Designing a minibinder against a PadR family regulator

The target is a PadR family transcriptional regulator from a Thermoplasmatales archaeon.

Target sequence: MFEDKDLKIKEAIKLMLLNCIKERKMHGYALMKKISEERGKKTSTGVIYPMLAELEEDGLIKSEKDKQNKKFYKLTIKGLRYLNRRKEKLKEITEHMNKIREFEKMGAGQLRDALRTAFIKFDILNEKQKKRISKILKNASKEIRYIVEFGE

Starting binder sequence: DEEERRILRRARSGIDALKLFYLDPDEEEGSGEAAINRAINRAFYLALSEGVVASAREEIAAVRRRRQ

The two are predicted to dock like this:
């Protein structure tokens, strides 16, 4: 089983951060919100701020303070070169991320959330509720499979 | 060949995107509900990544059939 997610995910998030900063200078909180939107899940400050610190230490971004004494970040020339060398990888990841977001928006995300709720409360569902949910899931599976295979 | 390598590369990028979307970069010691959320997201990741692999295998098989 392949479990080396922290190394691969971190590098991908760093590339996403650099790309966001390339488009415009941004505050750390705005970057956190942007990354969370791109990933479709909340990405904590405990993840984002250490990555920003690493990127600045590596000379890929630099921070400045506005009049409110809040940090914002700008891409350096070294950062731009780093990002450009990886632009094809970023492009492919972005294309897949867009597809996943569309899949989630069409209802897959809502279904996942509904299944989570049913699982959390599974032990208190009565047999009628379980039967109704089972029928819905089996029918949805059948219809989706049919559309994918024969929906021309 | 070049077409097969492109298919595998795209499949890898798809798996990396699924990791980005559904998994976390750090080890979280969440509460009961947070742990359940991680498990369900991981189940989705695993199911969808298996589909990416299956699709890539089918594409490669099709390429090999066309070359015969």
């Amino acid at each position: 089983m392949f479990e080396d997610k922290d190394l691969k995910i971190k590098e991908a998030i760093k590339l996403m951060l650099l790309n966001c900063i390339k488009e415009r200078k941004m505050h750390g909180y705005a970057l956190m919100k942007k990354i969370s939107e791109e990933r479709g899940k909340k990405t904590s400050t405990g993840v984002i701020y250490p990555m920003l610190a690493e990127l600045e230490e590596d000379g890929l971004i630099k921070s400045e303070k506005d009049k409110q004494n809040k940090k914002f970040y700008k891409l350096t020339i070294k950062g731009l070169r780093y990002l450009n060398r990886r632009k094809e990888k970023l492009k492919e990841i972005t294309e897949h991320m867009n597809k996943i977001r569309e899949f989630e928006k069409m209802g897959a995300g809502q279904l996942r959330d509904a299944l989570r709720t049913a699982f959390i409360k599974f032990d208190i569902l009565n047999e009628k509720q379980k039967k109704r949910i089972s029928k819905i899931l089996k029918n949805a599976s059948k219809e989706i499979r049919y559309i994918v295979e024969f929906g021309e | 060949d070049e077409e097969e390598r492109r298919i595998l590369r795209r499949a890898r990028s798809g798996i990396d995107a699924l990791k980005l979307f559904y998994l976390d970069p750090d080890e979280e010691e969440g509460s009961g509900e947070a742990a359940i959320n991680r498990a369900i997201n991981r189940a989705f990741y695993l199911a969808l990544s298996e589909g990416v692999v299956a699709s890539a295998r089918e594409e490669i098989a099709a390429v090999r059939r066309r070359r015969q």

The structures and outcomes here are all computed rather than measured, so read every effect on binding as a prediction.

Under the Leu20Val/Phe21Tyr/Ile40Val variant, interaction with the target is predicted to be about the same, so the starting design stays. Binder Val20 gives up leucine's contacts with target Ala12, Ile13 and Met16, but still touches Met97 and keeps the backbone hydrogen bond to Arg39. Binder Tyr21 and Val40 keep their predecessors' partners, and Phe44 picks up target Phe103. With three substitutions together, a loss at one position could be hidden by a gain at another.

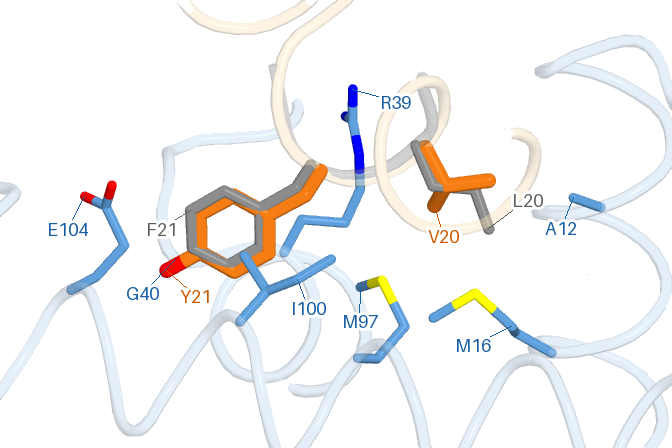
Phe21Tyr and Leu20Val, with old side chains in gray, new ones in orange, and target residues including Ala12, Arg39, Met97 and Ile100 in blue. Here and below, any dashes link polar atoms that lie close in one sampled model; the discussion ignores those that don't recur across predictions.

Asp26Glu is predicted to be neutral for binding and is not kept. The aspartate sits in the binder's loop and only grazes target Val47. Glutamate carries the same charge a little farther out but finds no lasting partner.

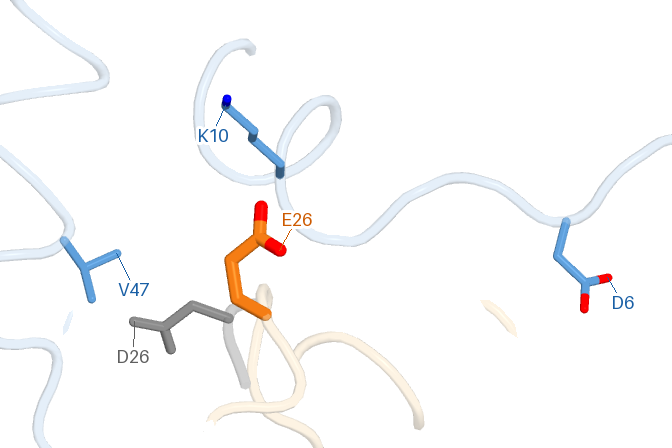
Asp26Glu with target Asp6, Lys10 and Val47.

For the Lys19Pro variant, predicted binding deteriorates sharply, and it is dropped. Lys19, late in the binder's first helix, rests against target Ile9. With proline there, the binder can no longer be placed on the target with confidence. Proline lacks the amide hydrogen used in helical hydrogen bonding, so it probably distorts the turn that presents binder residues 20 to 22.

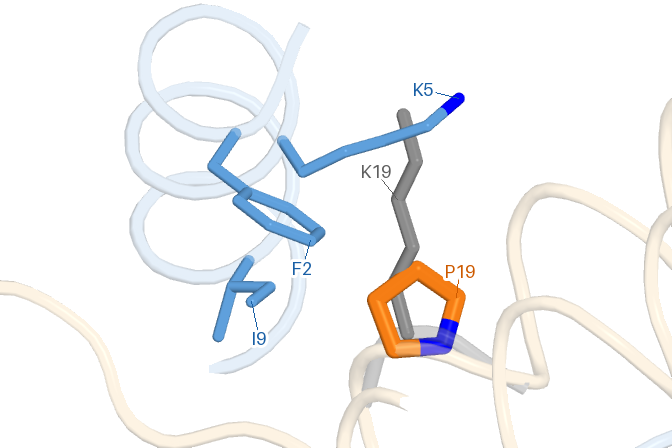
Lys19Pro with target Phe2, Lys5 and Ile9.

Under the Arg10Gln/Gly14Ala/Phe21Val variant, interaction is predicted to be favored, making this the best design so far. All three positions lie in the first helix. Binder Gln10 adds a hydrogen bond to target His96, and Ala14 lies against that histidine where glycine made a backbone hydrogen bond. Binder Val21 keeps target Ile100 but sheds much of the ring's broad contact, including Arg39, Arg101 and Glu104. A better fit around His96 and alanine's preference for helices are plausible reasons, though no single substitution can take the credit.

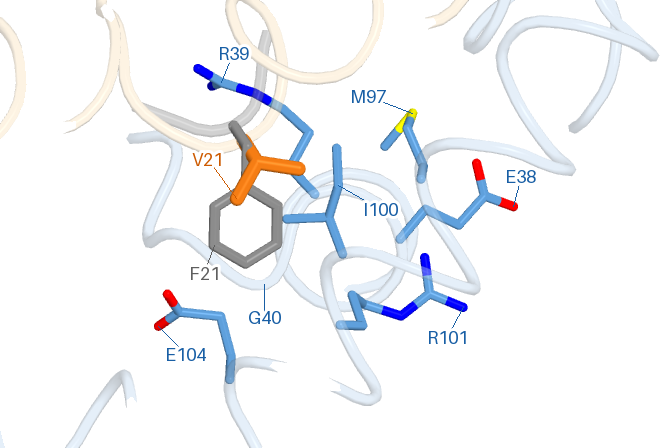
Phe21Val with target Arg39, Met97, Ile100, Arg101 and Glu104.

Glu33Gln is expected to be neutral for binding and is left out. Glu33, in the binder's second helix, leans on target Ile120, while glutamine only brushes it. Neither the charge nor that contact seems to matter much.

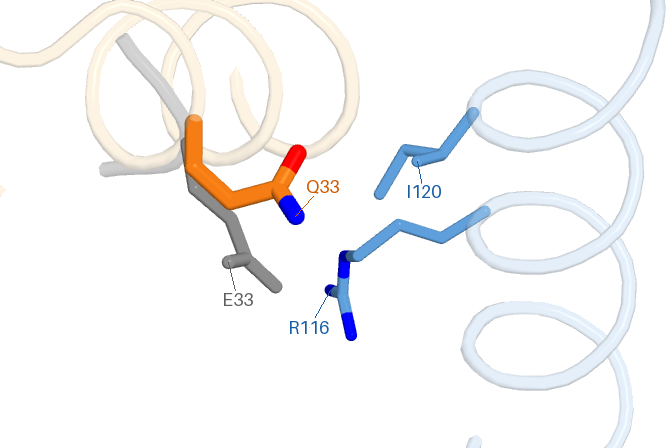
Glu33Gln with target Arg116 and Ile120.

For the Leu8Tyr variant, modeled binding remains essentially unchanged, so leucine stays. In the first helix, Leu8 touches target Phe2. Tyrosine keeps that contact, reaches target Met1 and hydrogen bonds to its backbone. These additions involve the very end of the target chain, which may be too mobile to reward them.

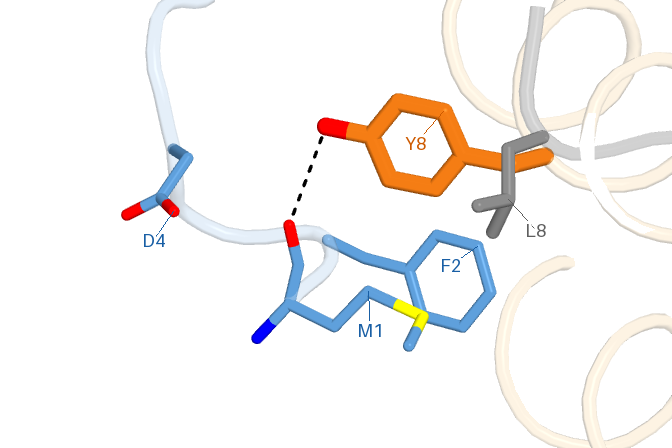
Leu8Tyr with target Met1, Phe2 and Asp4.

Under the Val53Glu variant, interaction is predicted to be unaffected, and valine is retained. Both side chains reach target Phe2 from the second helix. Tolerance of a charge suggests a partly exposed position at the rim of the interface.

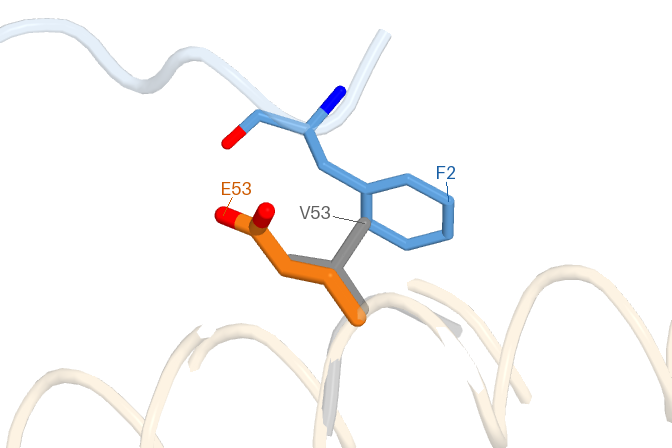
Val53Glu with target Phe2.

Arg9Tyr is computed to be neutral for binding and is not adopted. This first-helix arginine forms a salt bridge with target Glu92, whereas tyrosine simply lies against it. Binder Gln10 also takes over from Ser13 in hydrogen bonding to Glu92, so the polar contacts here appear able to rearrange at little cost.

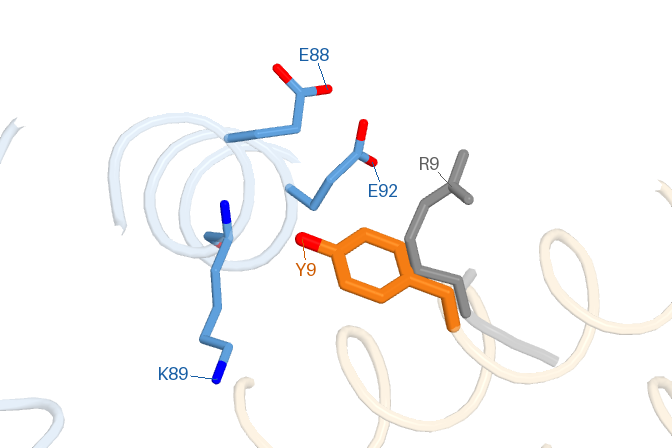
Arg9Tyr with target Glu88, Lys89 and Glu92.

For the Ser13Leu variant, predicted binding improves, and the substitution joins the best design so far. Serine, in the first helix, hydrogen bonds to target Glu92. Leucine gives up that bond and settles among target Lys89, Glu92 and Ile93, while binder Gln10 supplies a hydrogen bond to Glu92. The gain likely comes from burying nonpolar surface, since even lysine and glutamate have hydrocarbon stems that a leucine can cover.

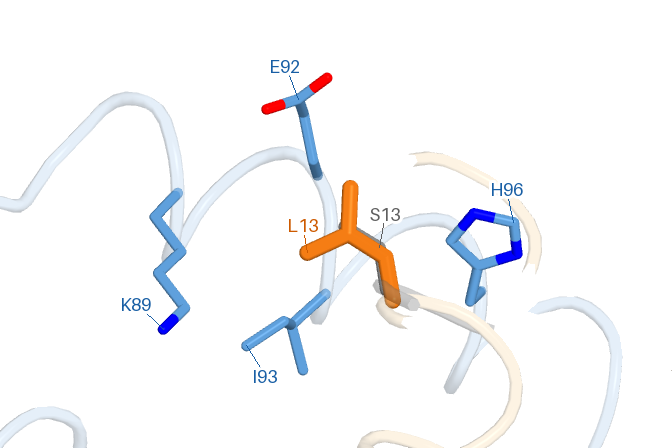
Ser13Leu with target Lys89, Glu92, Ile93 and His96.

Under the Ala14Ser/Tyr22Phe/Val53Phe variant, interaction is predicted to be disfavored, and none of the three is kept. Binder Ser14 swaps nonpolar contact with target His96 for a hydrogen bond, and Phe53 reaches target Phe2, which valine no longer steadily touches. At the end of the first helix, Phe22 loses tyrosine's contact with target Ile100 and its hydrogen bond to Glu104, and meets Arg112 instead. The missing hydroxyl is a reasonable suspect, but this variant does not isolate it.

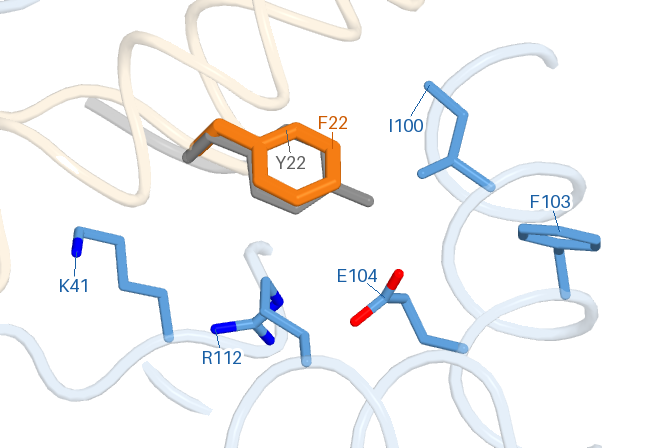
Tyr22Phe with target Ile100, Phe103, Glu104 and Arg112.

Tyr22Glu is predicted to be strongly unfavorable for binding, so tyrosine stays. Glutamate gains a salt bridge to target Arg112 and a backbone hydrogen bond to Lys41, but it abandons Ile100 and puts a negative charge beside Glu104, tyrosine's hydrogen bonding partner. The second helix also loses contacts with target Phe103, Arg112 and Arg116. Repulsion and lost packing probably outweigh the new bonds.

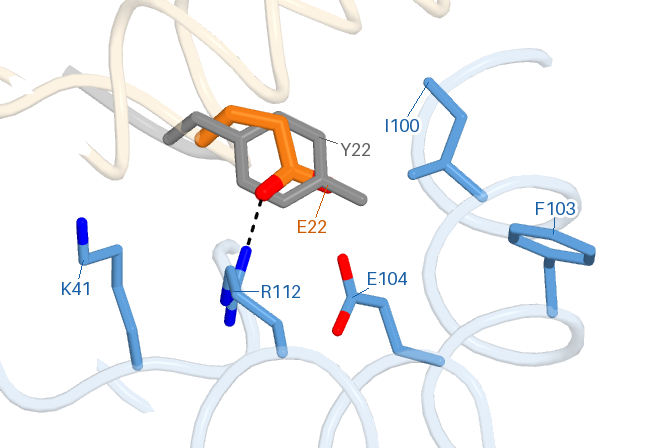
Tyr22Glu with target Lys41, Ile100, Glu104 and Arg112.

For the Glu28Asp variant, binding is expected to persist unchanged, and it is set aside. Neither acid holds a contact with the target from this loop position. A salt bridge appears elsewhere, between binder Lys19 and target Asp6, without evident benefit.

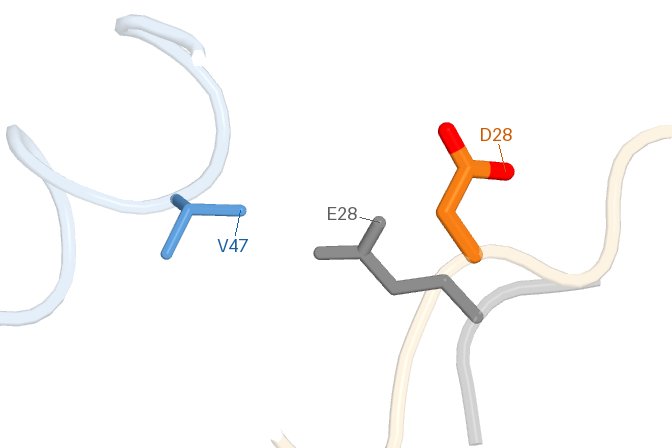
Glu28Asp with target Val47.

Under the Arg57Lys variant, the modeled interaction is unaffected, and arginine remains. At this stage neither side chain steadily engages the target from the second helix, and the swap preserves the positive charge.

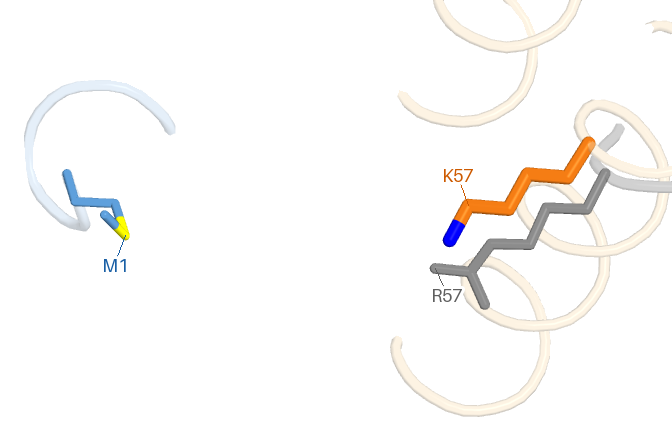
Arg57Lys with target Met1.

Leu13Ile/Leu20Glu/Ile36Gln is predicted to be highly unfavorable for binding and is discarded. No reliable bound arrangement emerges, so only the old contacts offer clues. Binder Leu13 covers target Lys89, Glu92 and Ile93, Leu20 sits among target Ile9, Ala12 and Met97, and Ile36 meets target Ile120. Burying a charge at position 20 seems the likeliest problem, although a beta-branched residue at 13 or a polar one at 36 could contribute.

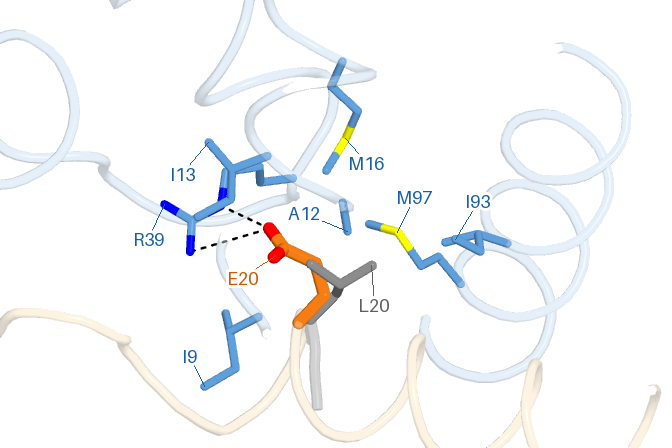
Leu20Glu with target Ile9, Ala12, Ile13, Met16 and Met97.

For the Asn37Asp variant, predicted binding stays about level, so asparagine is kept. This second-helix residue lies against target Arg116 and hydrogen bonds to it, and aspartate turns that bond into a salt bridge. The cost of stripping water from the charges may cancel the added attraction.

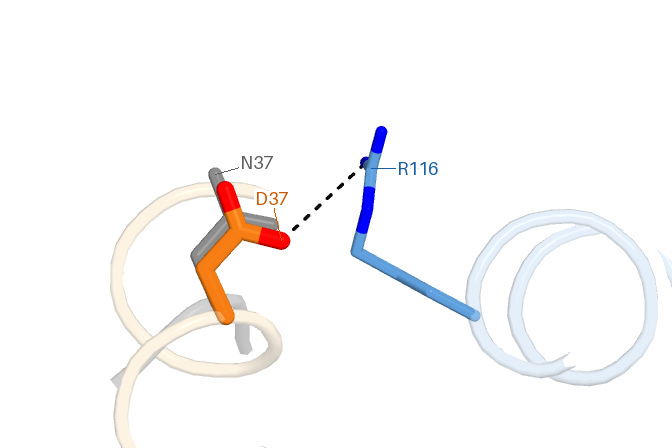
Asn37Asp with target Arg116.

Under the Ile36Val variant, interaction is expected to be unaffected, and the best design so far stands. Valine still reaches target Ile120 from the second helix and also touches Phe119, so a slightly smaller hydrophobic side chain appears to serve equally well.

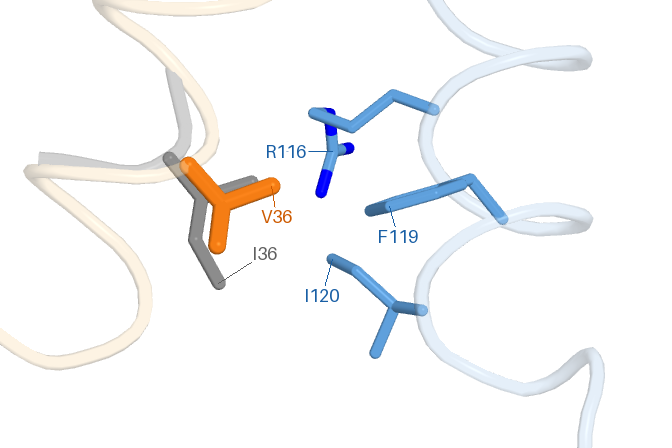
Ile36Val with target Arg116, Phe119 and Ile120.

Leu20Phe is computed to be strongly unfavorable for binding and is not carried forward. The ring keeps leucine's contacts with target Ala12 and Met97, loses Ile9, and spreads to Ile13, Met16, Glu38 and Arg39. Next door, binder Val21 loses target Met97. The contacts alone do not explain so large a drop, but the rigid ring may be too bulky for the first helix to seat comfortably.

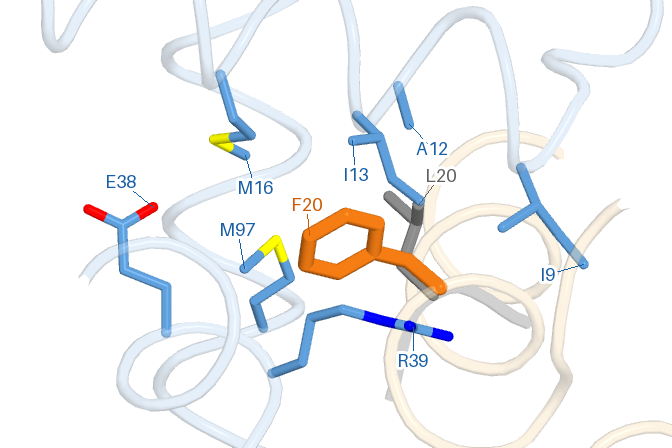
Leu20Phe with target Ala12, Ile13, Met16, Glu38, Arg39 and Met97.

For the Asp16Met variant, predicted binding improves, and methionine is kept. Aspartate, in the first helix, hardly reaches target Lys8, whereas methionine extends among Leu7, Lys8, Ala12 and Ile93. Binder Arg12 also loses its close approach to the like-charged target Lys8, now touching target Phe2 and Glu3 and hydrogen bonding to the Met1 backbone. A flexible nonpolar chain probably fills a largely hydrophobic space that a short acid cannot use.

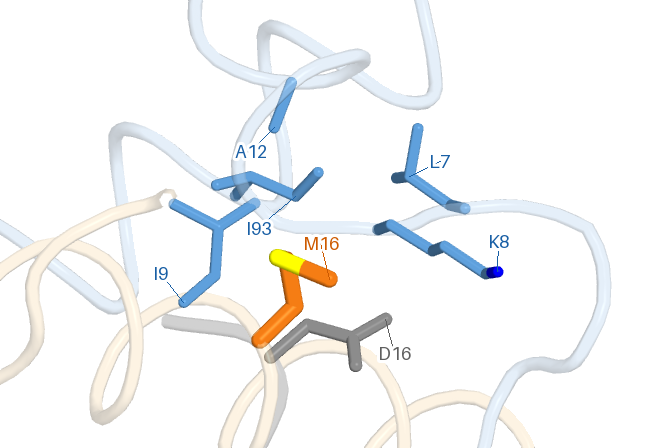
Asp16Met with target Leu7, Lys8, Ile9, Ala12 and Ile93.

The best design overall carries Arg10Gln/Ser13Leu/Gly14Ala/Asp16Met/Phe21Val, all in the first helix. It is predicted to bind far better than the starting design, and its interface is modeled with confidence.

Final binder sequence: DEEERRILRQARLAIMALKLVYLDPDEEEGSGEAAINRAINRAFYLALSEGVVASAREEIAAVRRRRQ

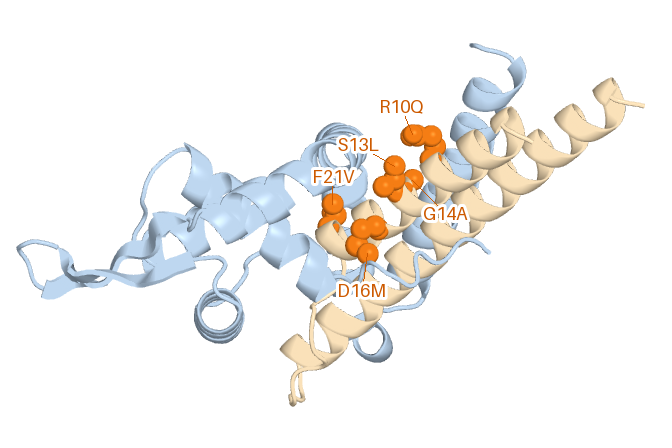
The final complex, with the target in pale blue, the binder in pale orange, and side chains that differ from the start as orange spheres.

The predictions favor a binder whose first helix presents a mostly nonpolar face. Leucine at 13 covers target Lys89, Glu92 and Ile93, and methionine at 16 reaches target Leu7, Ala12 and Ile93. Leucine at 20 suits the pocket formed by target Ala12, Ile13, Met16 and Met97, with valine tolerated in one combination. Tyrosine at 22 offers both a ring for target Ile100 and a hydrogen bond for Glu104. Binder Gln10, Ala14 and Val21 are favored as a set, placing a hydrogen bonding partner and small nonpolar side chains along target His96, Met97 and Ile100.

The loop and second helix add support. Binder Pro25 nestles against target Ile9, Ile13, Val47 and Met51. Position 36 takes isoleucine or valine against target Ile120, position 37 takes asparagine or aspartate against target Arg116, and binder Ile40 and Phe44 lie along target Arg112. The single substitutions tried at binder positions 8, 9, 26, 28, 33, 53 and 57 make little predicted difference.

The predictions argue against proline at 19, phenylalanine at 20 and glutamate at 22. Less directly, they also warn against a charge at 20 and against removing the hydroxyl at 22. Extra salt bridges or a longer list of contacts do not by themselves improve predicted binding. What the predictions favor is an intact first helix with nonpolar side chains sized to the spaces this target offers.